# Mutations in a nanobody designed against UPF0250 protein EYN54_08210

The binder covers a surface formed by strands and an adjoining helix of its target, UPF0250 protein EYN54_08210 from Methylococcales. Hydrophobic side chains lie at the centre of this patch, with charged residues around the rim. The sequence used may represent one domain of the protein.

Target sequence: MTEHTSLLDFPCSFALKVVGHSSPTLKDTVLTIIQNHVAEIDKSTVKSRPSKNGKYTALTVTIVATSQVQLDAIYHDLTDCDAIVMAL

Starting nanobody (VHH) sequence: QVQLQESGGGVVGPGGSLRLACAFSGRNFNIKQAAWFRQTPGEERDFVAAINLTTGRTSYGDFVEGRFTITRDNAKNTVNLQMNFLKPEDTADYYCAALDITVTGPFLSYWGQGTQVTVSS

Folding the sequences together gives this model.
């Protein structure tokens, strides 16, 4: 009977934005974390933009979010990952 | 929802110091991560510093090289950037960004309006 309160209407398209240390493995690391909580990701829609000096990479991964608990779990894991500097 | 308001920008000579503040206000917010970015005209925003407000972990861009310190003041609901030994190349608009986790979950990221830092040579 507890109501779920959220600003989002689930399911919805949600763009996860991640700034991480540039490396050959950053994209795979981020996708692995997200895939632990999301059944399907269309990898062709992942956007990657290196910083001006190339030390950091901004990734945008668009998912179909199904609940606030799911999003919380994703952000928790992203913020715990050493390769990831900021999740937005 | 939350509002971010930057302050502390200004004009300073080389070698000088400035302290930027990012104030959070609003209802039912819990900021999980906060960061500072900077931008010069025609360029993308560059990462400056970040703080994980749950663990206290901080990260700094390579160009910072020990000159800047990001901290949180829980009593004032601010995240601050102390900038020392400023150089002309630090001239930029500085933006605060935050990952806000309401009681019900993390889904809102916010950017401030920016505060200009000018280091005249």

Numbering runs sequentially along each chain and follows no antibody scheme. All structures and binding effects described here are computed predictions, not experimental measurements.

Initially, the binder's Gln33, Ala35, Phe37, Phe47, Ala97 and Leu99 cover the target's Val19, Tyr56, Tyr75, Thr79, Val85, Met86 and Leu88. Each variant introduces one binder mutation and is compared with the best design so far.

## Alanine 34 to proline

Ala34, in CDR1, only grazes the target's Met86. The proline variant ranks worse and is discarded. Pro34 has no stable target contact, the binder shifts, and its Gln33 leaves the target's Thr79. Proline restricts the backbone and lacks an amide hydrogen, so it probably disturbs the strand that positions Gln33.

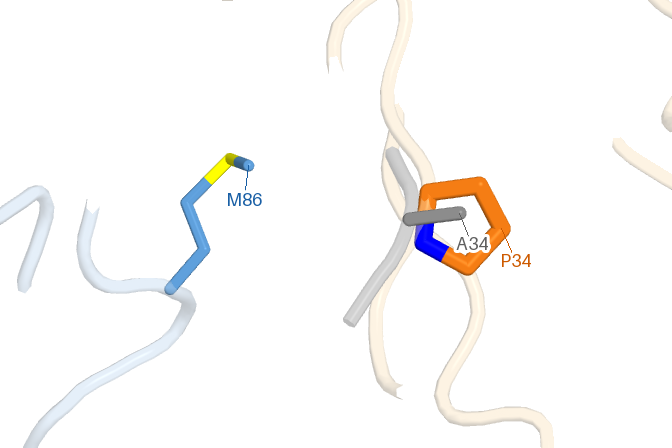
Alanine 34 to proline near Met86, with the old side chain in gray, the new one in orange and the target in blue. Each close-up shows one of several predicted models, with close polar atoms joined by dashes; the text goes by what most predictions agree on, which may be fewer bonds.

## Leucine 99 to valine

Leu99, in CDR3, rests against the target's Tyr75. Valine is predicted to be tolerated, without a gain, so leucine stays. Val99 touches Met86 instead. The binder's Ile101 and Thr102 pick up the target's Thr79 and His76, respectively, while its Gln33 loses Thr79. These changes plausibly cancel out.

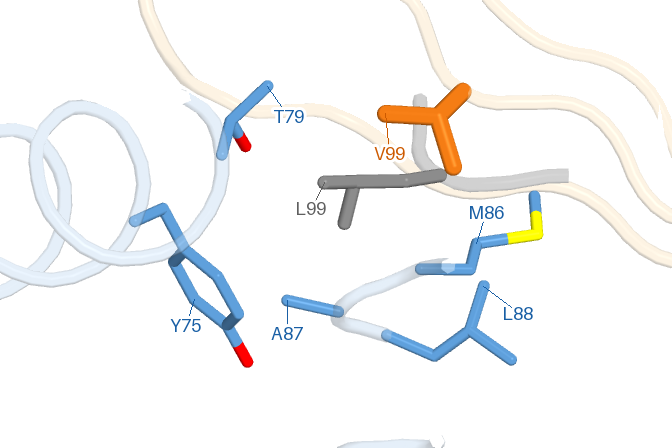
Leucine 99 to valine, with target residues Tyr75, Thr79 and Met86.

## Alanine 97 to threonine

Ala97, at the base of CDR3, lies against the target's Leu88. With threonine the design ranks about the same, and alanine is retained. Thr97 only brushes Met86 and Leu88, suggesting that a small branched side chain fits but adds little.

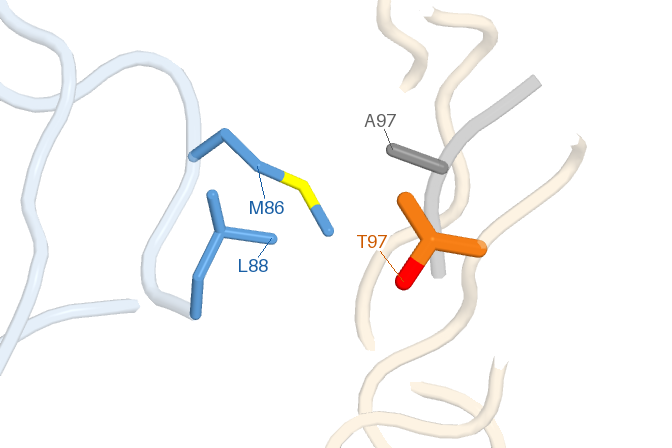
Alanine 97 to threonine beside target residues Met86 and Leu88.

## Leucine 108 to arginine

Leu108, in CDR3, has no lasting contact with the target. Arginine is expected to help, and this variant becomes the best design so far. Arg108 has no lasting contact either, so direct interactions do not explain the gain. A charged group may suit this position better than a hydrophobic one.

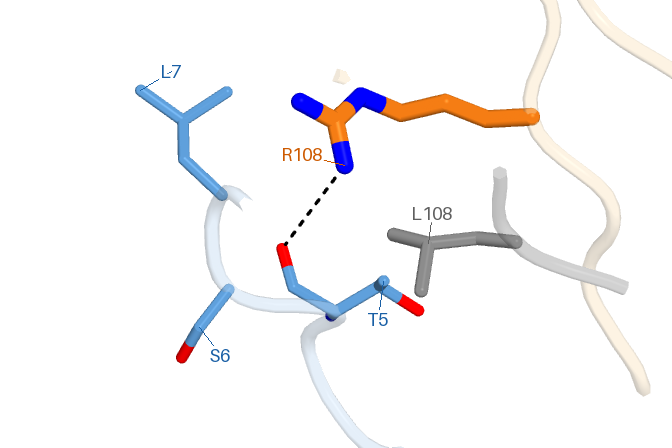
Leucine 108 to arginine near target residues Thr5, Ser6 and Leu7.

## Serine 59 to arginine

Ser59, in CDR2, sits against the target's Val85. Arginine is predicted to be damaging and is not adopted. Arg59 keeps Val85, packs against His21, and hydrogen-bonds to both His21 and the Asp82 backbone. The added contacts do not account for the decline, although confining a long, charged side chain could cost more than they return.

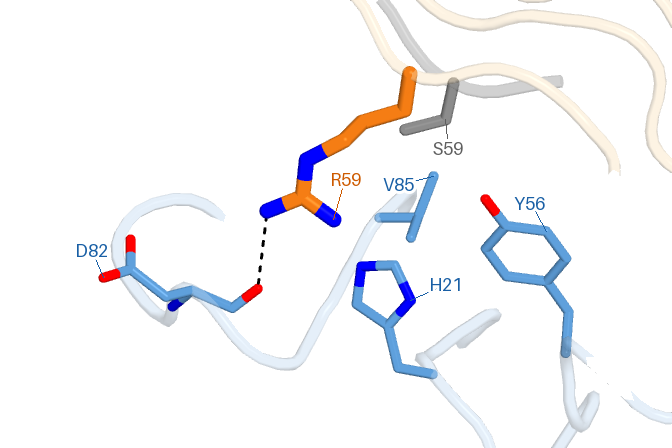
Serine 59 to arginine among target residues His21, Tyr56, Asp82 and Val85.

## Alanine 97 to leucine

In the best design so far, Ala97 lightly touches the target's Met86 and Leu88. Leucine ranks far worse, leaving alanine in place. Leu97 packs against both residues, but the binder moves. Its Phe37 loses the target's Val19 and Leu88, and its Glu44 stops packing against Arg49, while its Tyr60 gains a backbone hydrogen bond to Lys55. A space that accepts threonine is apparently too tight for leucine.

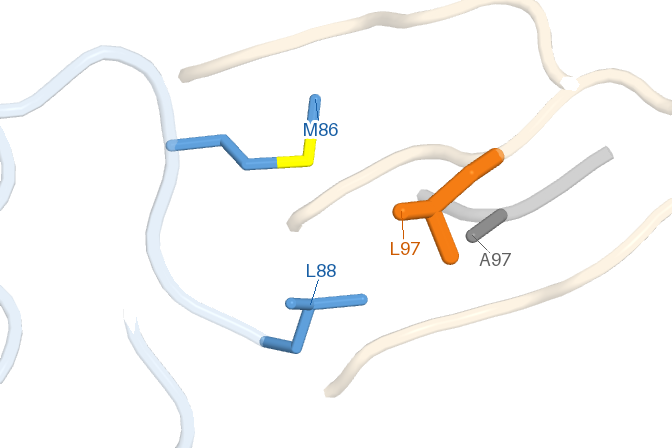
Alanine 97 to leucine beside target residues Met86 and Leu88.

## Serine 109 to phenylalanine

Ser109, in CDR3, contacts the target's Leu88. Phenylalanine is expected to hurt, so serine remains. Phe109 covers Ala87 and Leu88, but the binder's Gln33 loses its hydrogen bond to the Ala87 backbone, and its Leu99 leaves the target's Tyr75. The rigid ring probably crowds these neighbouring interactions.

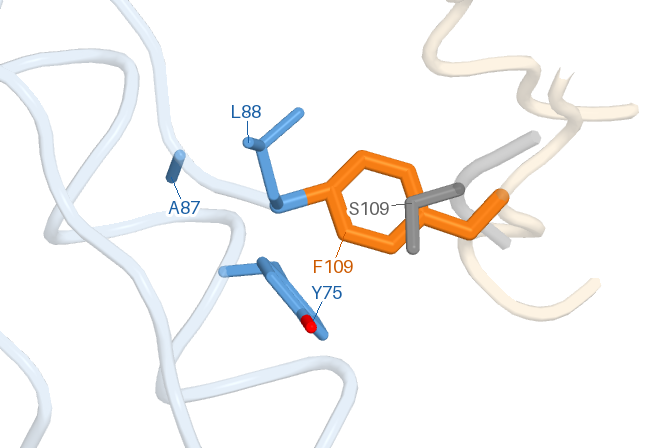
Serine 109 to phenylalanine, with target residues Tyr75, Ala87 and Leu88.

## Arginine 108 to valine

Arg108 has no persistent partner on the target. The design ranks worse with valine, and arginine is kept. Val108 also lacks a partner, and the salt bridge from the binder's Arg57 to the target's Asp82 disappears. Both aliphatic residues trail arginine here, which suggests a preference for charge or polarity, though the mechanism is unclear.

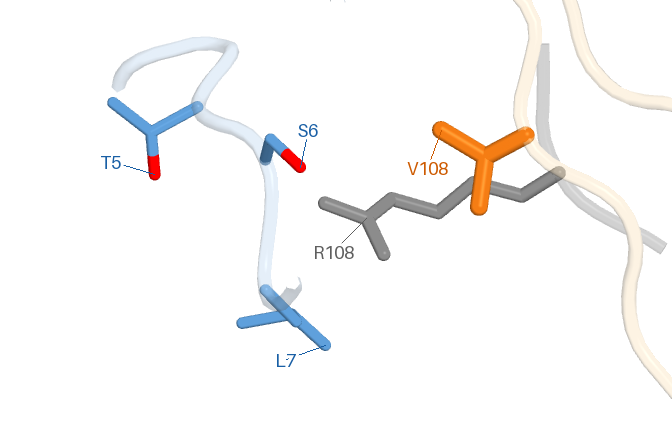
Arginine 108 to valine near target residues Thr5, Ser6 and Leu7.

## Phenylalanine 107 to tyrosine

Phe107, in CDR3, makes no consistent target contact. Tyrosine is predicted to be advantageous and is carried forward. Tyr107 lies against Asp72, Tyr75 and His76 of the target helix, and its backbone hydrogen-bonds to Asp72. The hydroxyl likely helps the ring settle on this partly polar surface.

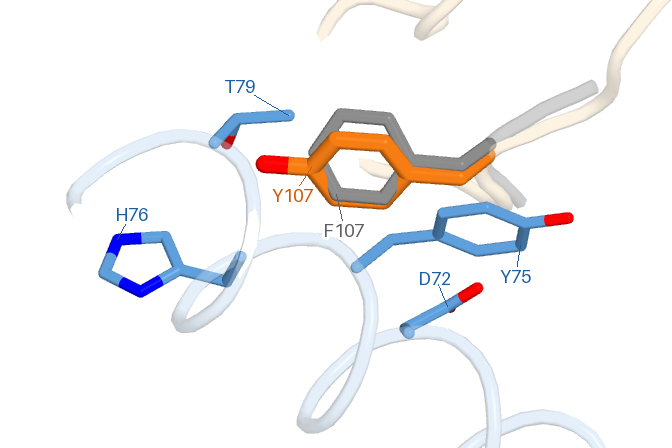
Phenylalanine 107 to tyrosine beside target residues Asp72, Tyr75 and His76.

## Serine 59 to arginine, with Tyr107 present

Ser59 still contacts the target's Val85 in the design containing Tyr107. Arginine again ranks worse and is set aside. Arg59 keeps Val85 and hydrogen-bonds to His21, but the binder's Lys32 loses the target's Thr79, and its Gln33 loses the bond to the Ala87 backbone. Accommodating arginine may unsettle other parts of the interface.

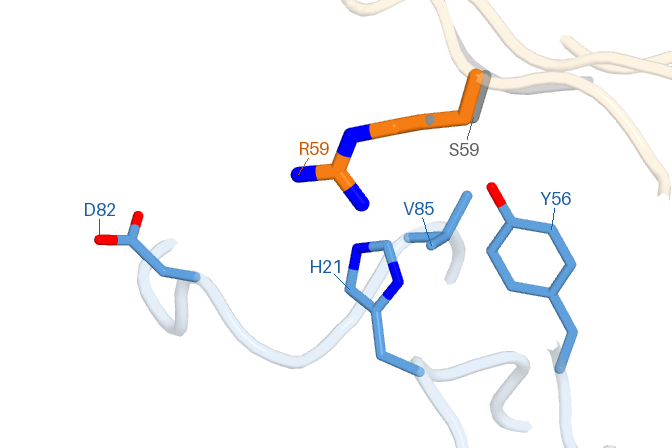
Serine 59 to arginine, with target residues His21, Tyr56, Asp82 and Val85.

## Serine 109 to arginine

Ser109 lies next to the target's Leu88, touching it. Arginine leaves the ranking essentially unchanged and is not retained. Arg109 packs against Phe14 and Leu88 and hydrogen-bonds to the backbones of Ala15 and Leu88. Its flexibility may avoid the crowding inferred for phenylalanine, yet the extra contacts bring no predicted benefit.

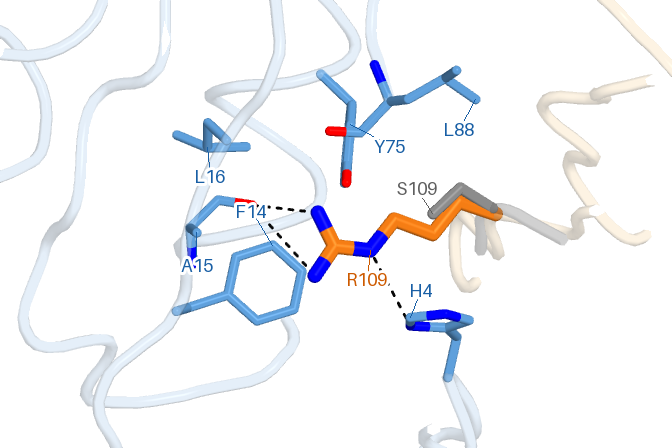
Serine 109 to arginine among target residues Phe14, Ala15 and Leu88.

## Proline 106 to valine

Pro106, in CDR3, leans on the target's Gln68. The valine variant ranks better and becomes the best design so far. Val106 touches the same residue, so the contacts offer no explanation. Removing the proline ring may let the loop adopt a more suitable shape along the helix.

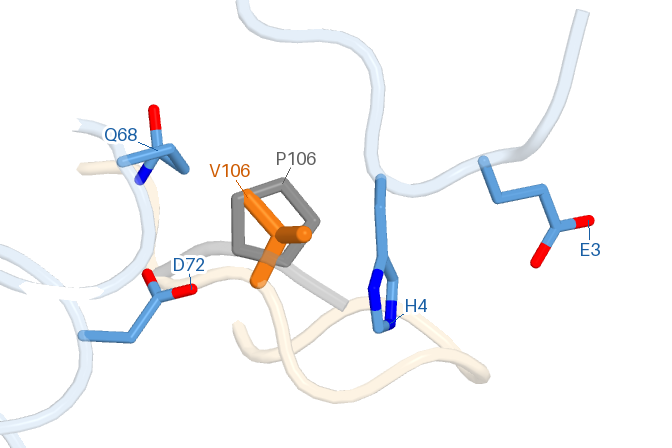
Proline 106 to valine near target residues Gln68 and Asp72.

## Alanine 98 to proline

Ala98, in CDR3, makes marginal contact with the target's Met86 and Leu88. Proline is predicted to be severely damaging and is rejected. No reliable binding arrangement emerges for this variant. Proline probably disrupts the backbone at the base of CDR3, which positions the flanking Ala97 and Leu99.

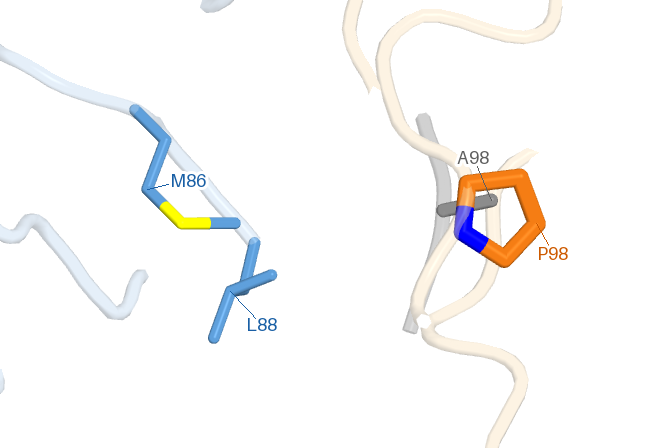
Alanine 98 to proline near target residues Met86 and Leu88.

## Tyrosine 107 to asparagine

Tyr107 packs against the target's Asp72, Tyr75 and His76, hydrogen-bonding to His76 and, through its own backbone, to Asp72. Asparagine is expected to hurt, and tyrosine stays. Asn107 preserves the Asp72 and Tyr75 contacts but loses His76. The binder's Ala97 also leaves the target's Leu88, although its Lys32 and Gln33 gain Thr79. With phenylalanine also ranking lower, the site seems to favor both a ring and a polar tip.

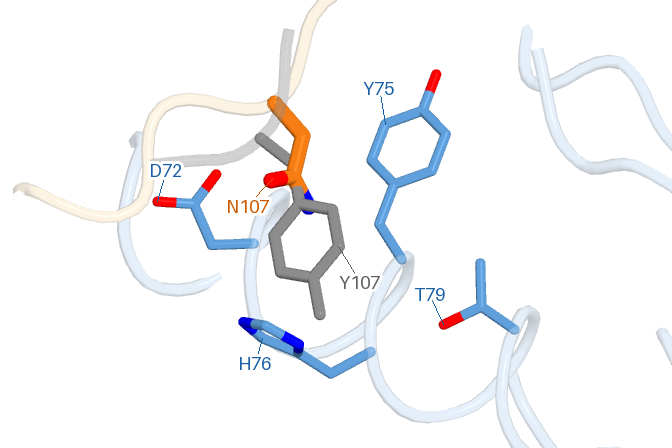
Tyrosine 107 to asparagine beside target residues Asp72, Tyr75 and His76.

## Aspartate 100 to threonine

Asp100, in CDR3, does not stably touch the target. Threonine is expected to help and joins the best design so far. Thr100 makes no stable contact itself, but the binder's Leu4 now packs against and hydrogen-bonds to the target's Thr2, and its Ser109 forms a backbone-to-backbone bond with Thr5. The binder's Lys32 loses the target's Thr79. The benefit appears indirect, perhaps from a loop adjustment that accommodates the target's N-terminal tail.

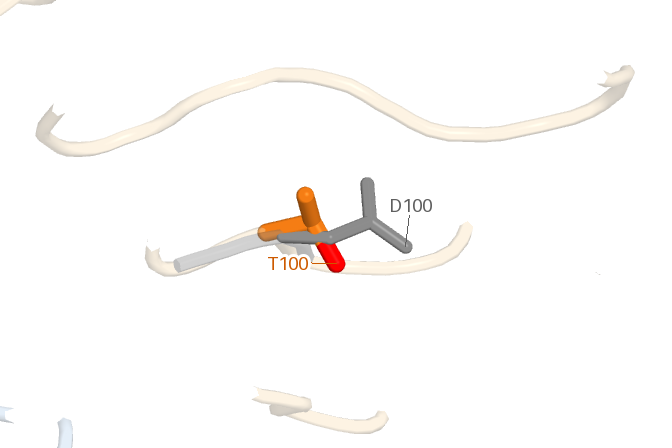
Aspartate 100 to threonine, with no target residue close enough to be drawn.

## Tyrosine 110 to arginine

Tyr110, at the end of CDR3, rests on the target's Thr2 and His4. Arginine is predicted to be tolerated but no better, so tyrosine is kept. Arg110 has no regular partner, and the tail contacts of the binder's Leu4 and Ser109 vanish. These contacts therefore seem dispensable and may not explain the gain from Thr100.

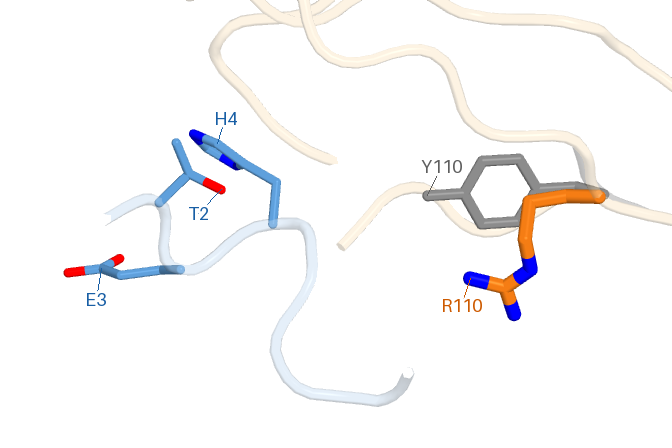
Tyrosine 110 to arginine near target residues Thr2, Glu3 and His4.

## Serine 59 to threonine

Ser59 now touches both Tyr56 and Val85 of the target. Threonine ranks about level with serine, which remains. Thr59 preserves both contacts, though the binder's Asp62 loses a hydrogen bond to the target's Lys55 backbone. The site apparently accepts an extra methyl group more readily than a long, charged chain.

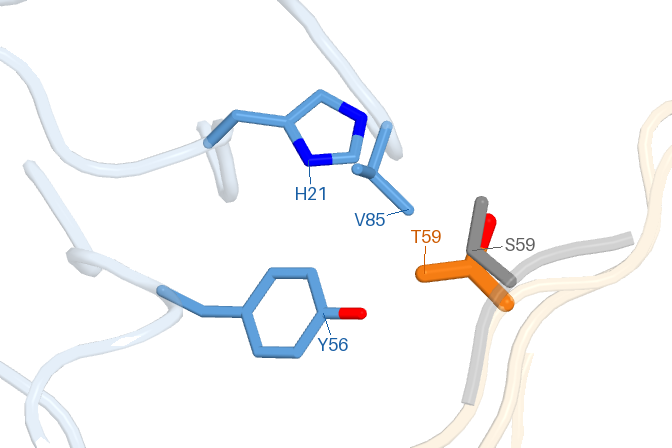
Serine 59 to threonine, with target residues His21, Tyr56 and Val85.

## Leucine 99 to glutamate

Leu99 packs against the ring of the target's Tyr75. The glutamate variant ranks far worse and is dropped. Glu99 hydrogen-bonds to Thr79 instead, while the binder's Gln33 loses its bond to the target's Ala87 backbone and its Leu4 releases Thr2. Since valine is tolerated without touching Tyr75, the likely problem is a charge placed in a largely hydrophobic site.

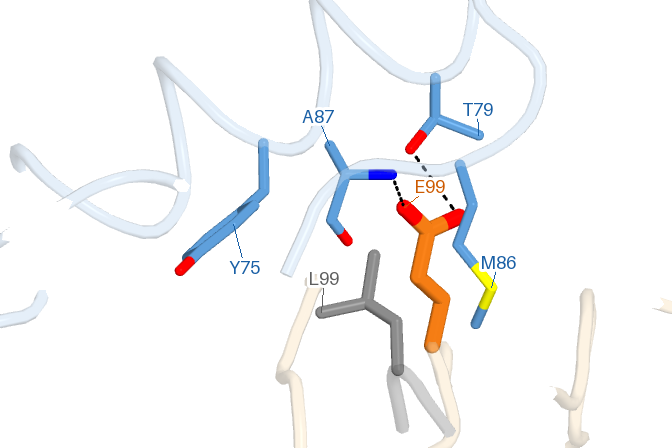
Leucine 99 to glutamate among target residues Tyr75, Thr79, Met86 and Ala87.

## Arginine 57 to histidine

Arg57, in CDR2, forms a salt bridge with the target's Asp82. Histidine makes no appreciable difference to the ranking, and arginine stays. His57 has no enduring target contact. The bridge probably contributes little, as is common for ion pairs exposed to water.

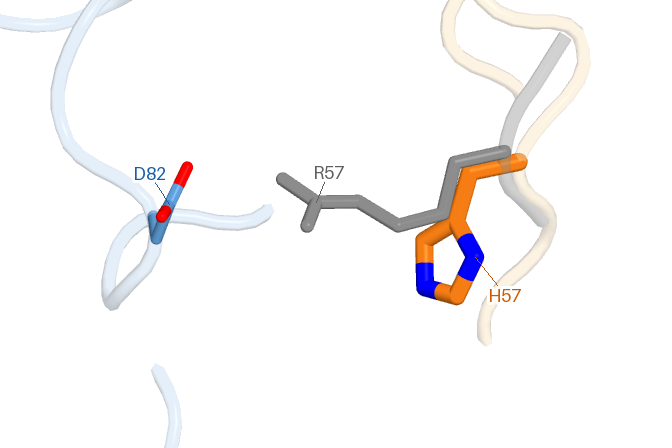
Arginine 57 to histidine near target residue Asp82.

## The final design

The best design overall combines four CDR3 mutations: aspartate 100 to threonine, proline 106 to valine, phenylalanine 107 to tyrosine and leucine 108 to arginine. It ranks far better than the starting nanobody, and its interface is predicted with confidence.

Final sequence: QVQLQESGGGVVGPGGSLRLACAFSGRNFNIKQAAWFRQTPGEERDFVAAINLTTGRTSYGDFVEGRFTITRDNAKNTVNLQMNFLKPEDTADYYCAALTITVTGVYRSYWGQGTQVTVSS

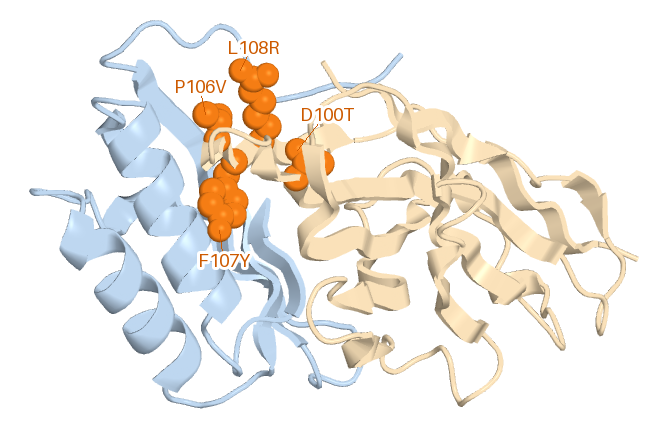
The final complex, with the target in pale blue, the binder in pale orange and the side chains that differ from the start as orange spheres.

## What the target wants from a binder

The predictions favor a close, mainly hydrophobic fit over the target's strands. The binder's Phe37 and Phe47 cover Val19, Tyr56, Val85 and Leu88, while its Ala35 and Gln33 meet Met86, with Gln33 also bonding to the Ala87 backbone. At the rim, the binder's Glu44 and Asp46 pair with Arg49, and its Asp62 engages the loop from Ser51 to Lys55. None of these binder positions is varied, so their importance is inferred from the modelled structure.

Along the target helix, the preferred binder residues are an aliphatic side chain at 99, valine over proline at 106, and tyrosine at 107, whose ring and hydroxyl suit Asp72, Tyr75 and His76. Small residues serve at 59 and 97. Threonine at 100 and arginine at 108 are favored without a clear contact-based explanation, although Arg108 touches the target's Ser6 in the final model. The Asp82 salt bridge and the tail contacts near Thr2 appear optional.

The predictions disfavor leucine at binder position 97, glutamate at 99 and proline at 98 most strongly, followed by proline at 34, arginine at 59, asparagine at 107, valine at 108 and phenylalanine at 109. Additional contacts alone do not ensure a better design, particularly when they displace the existing fit.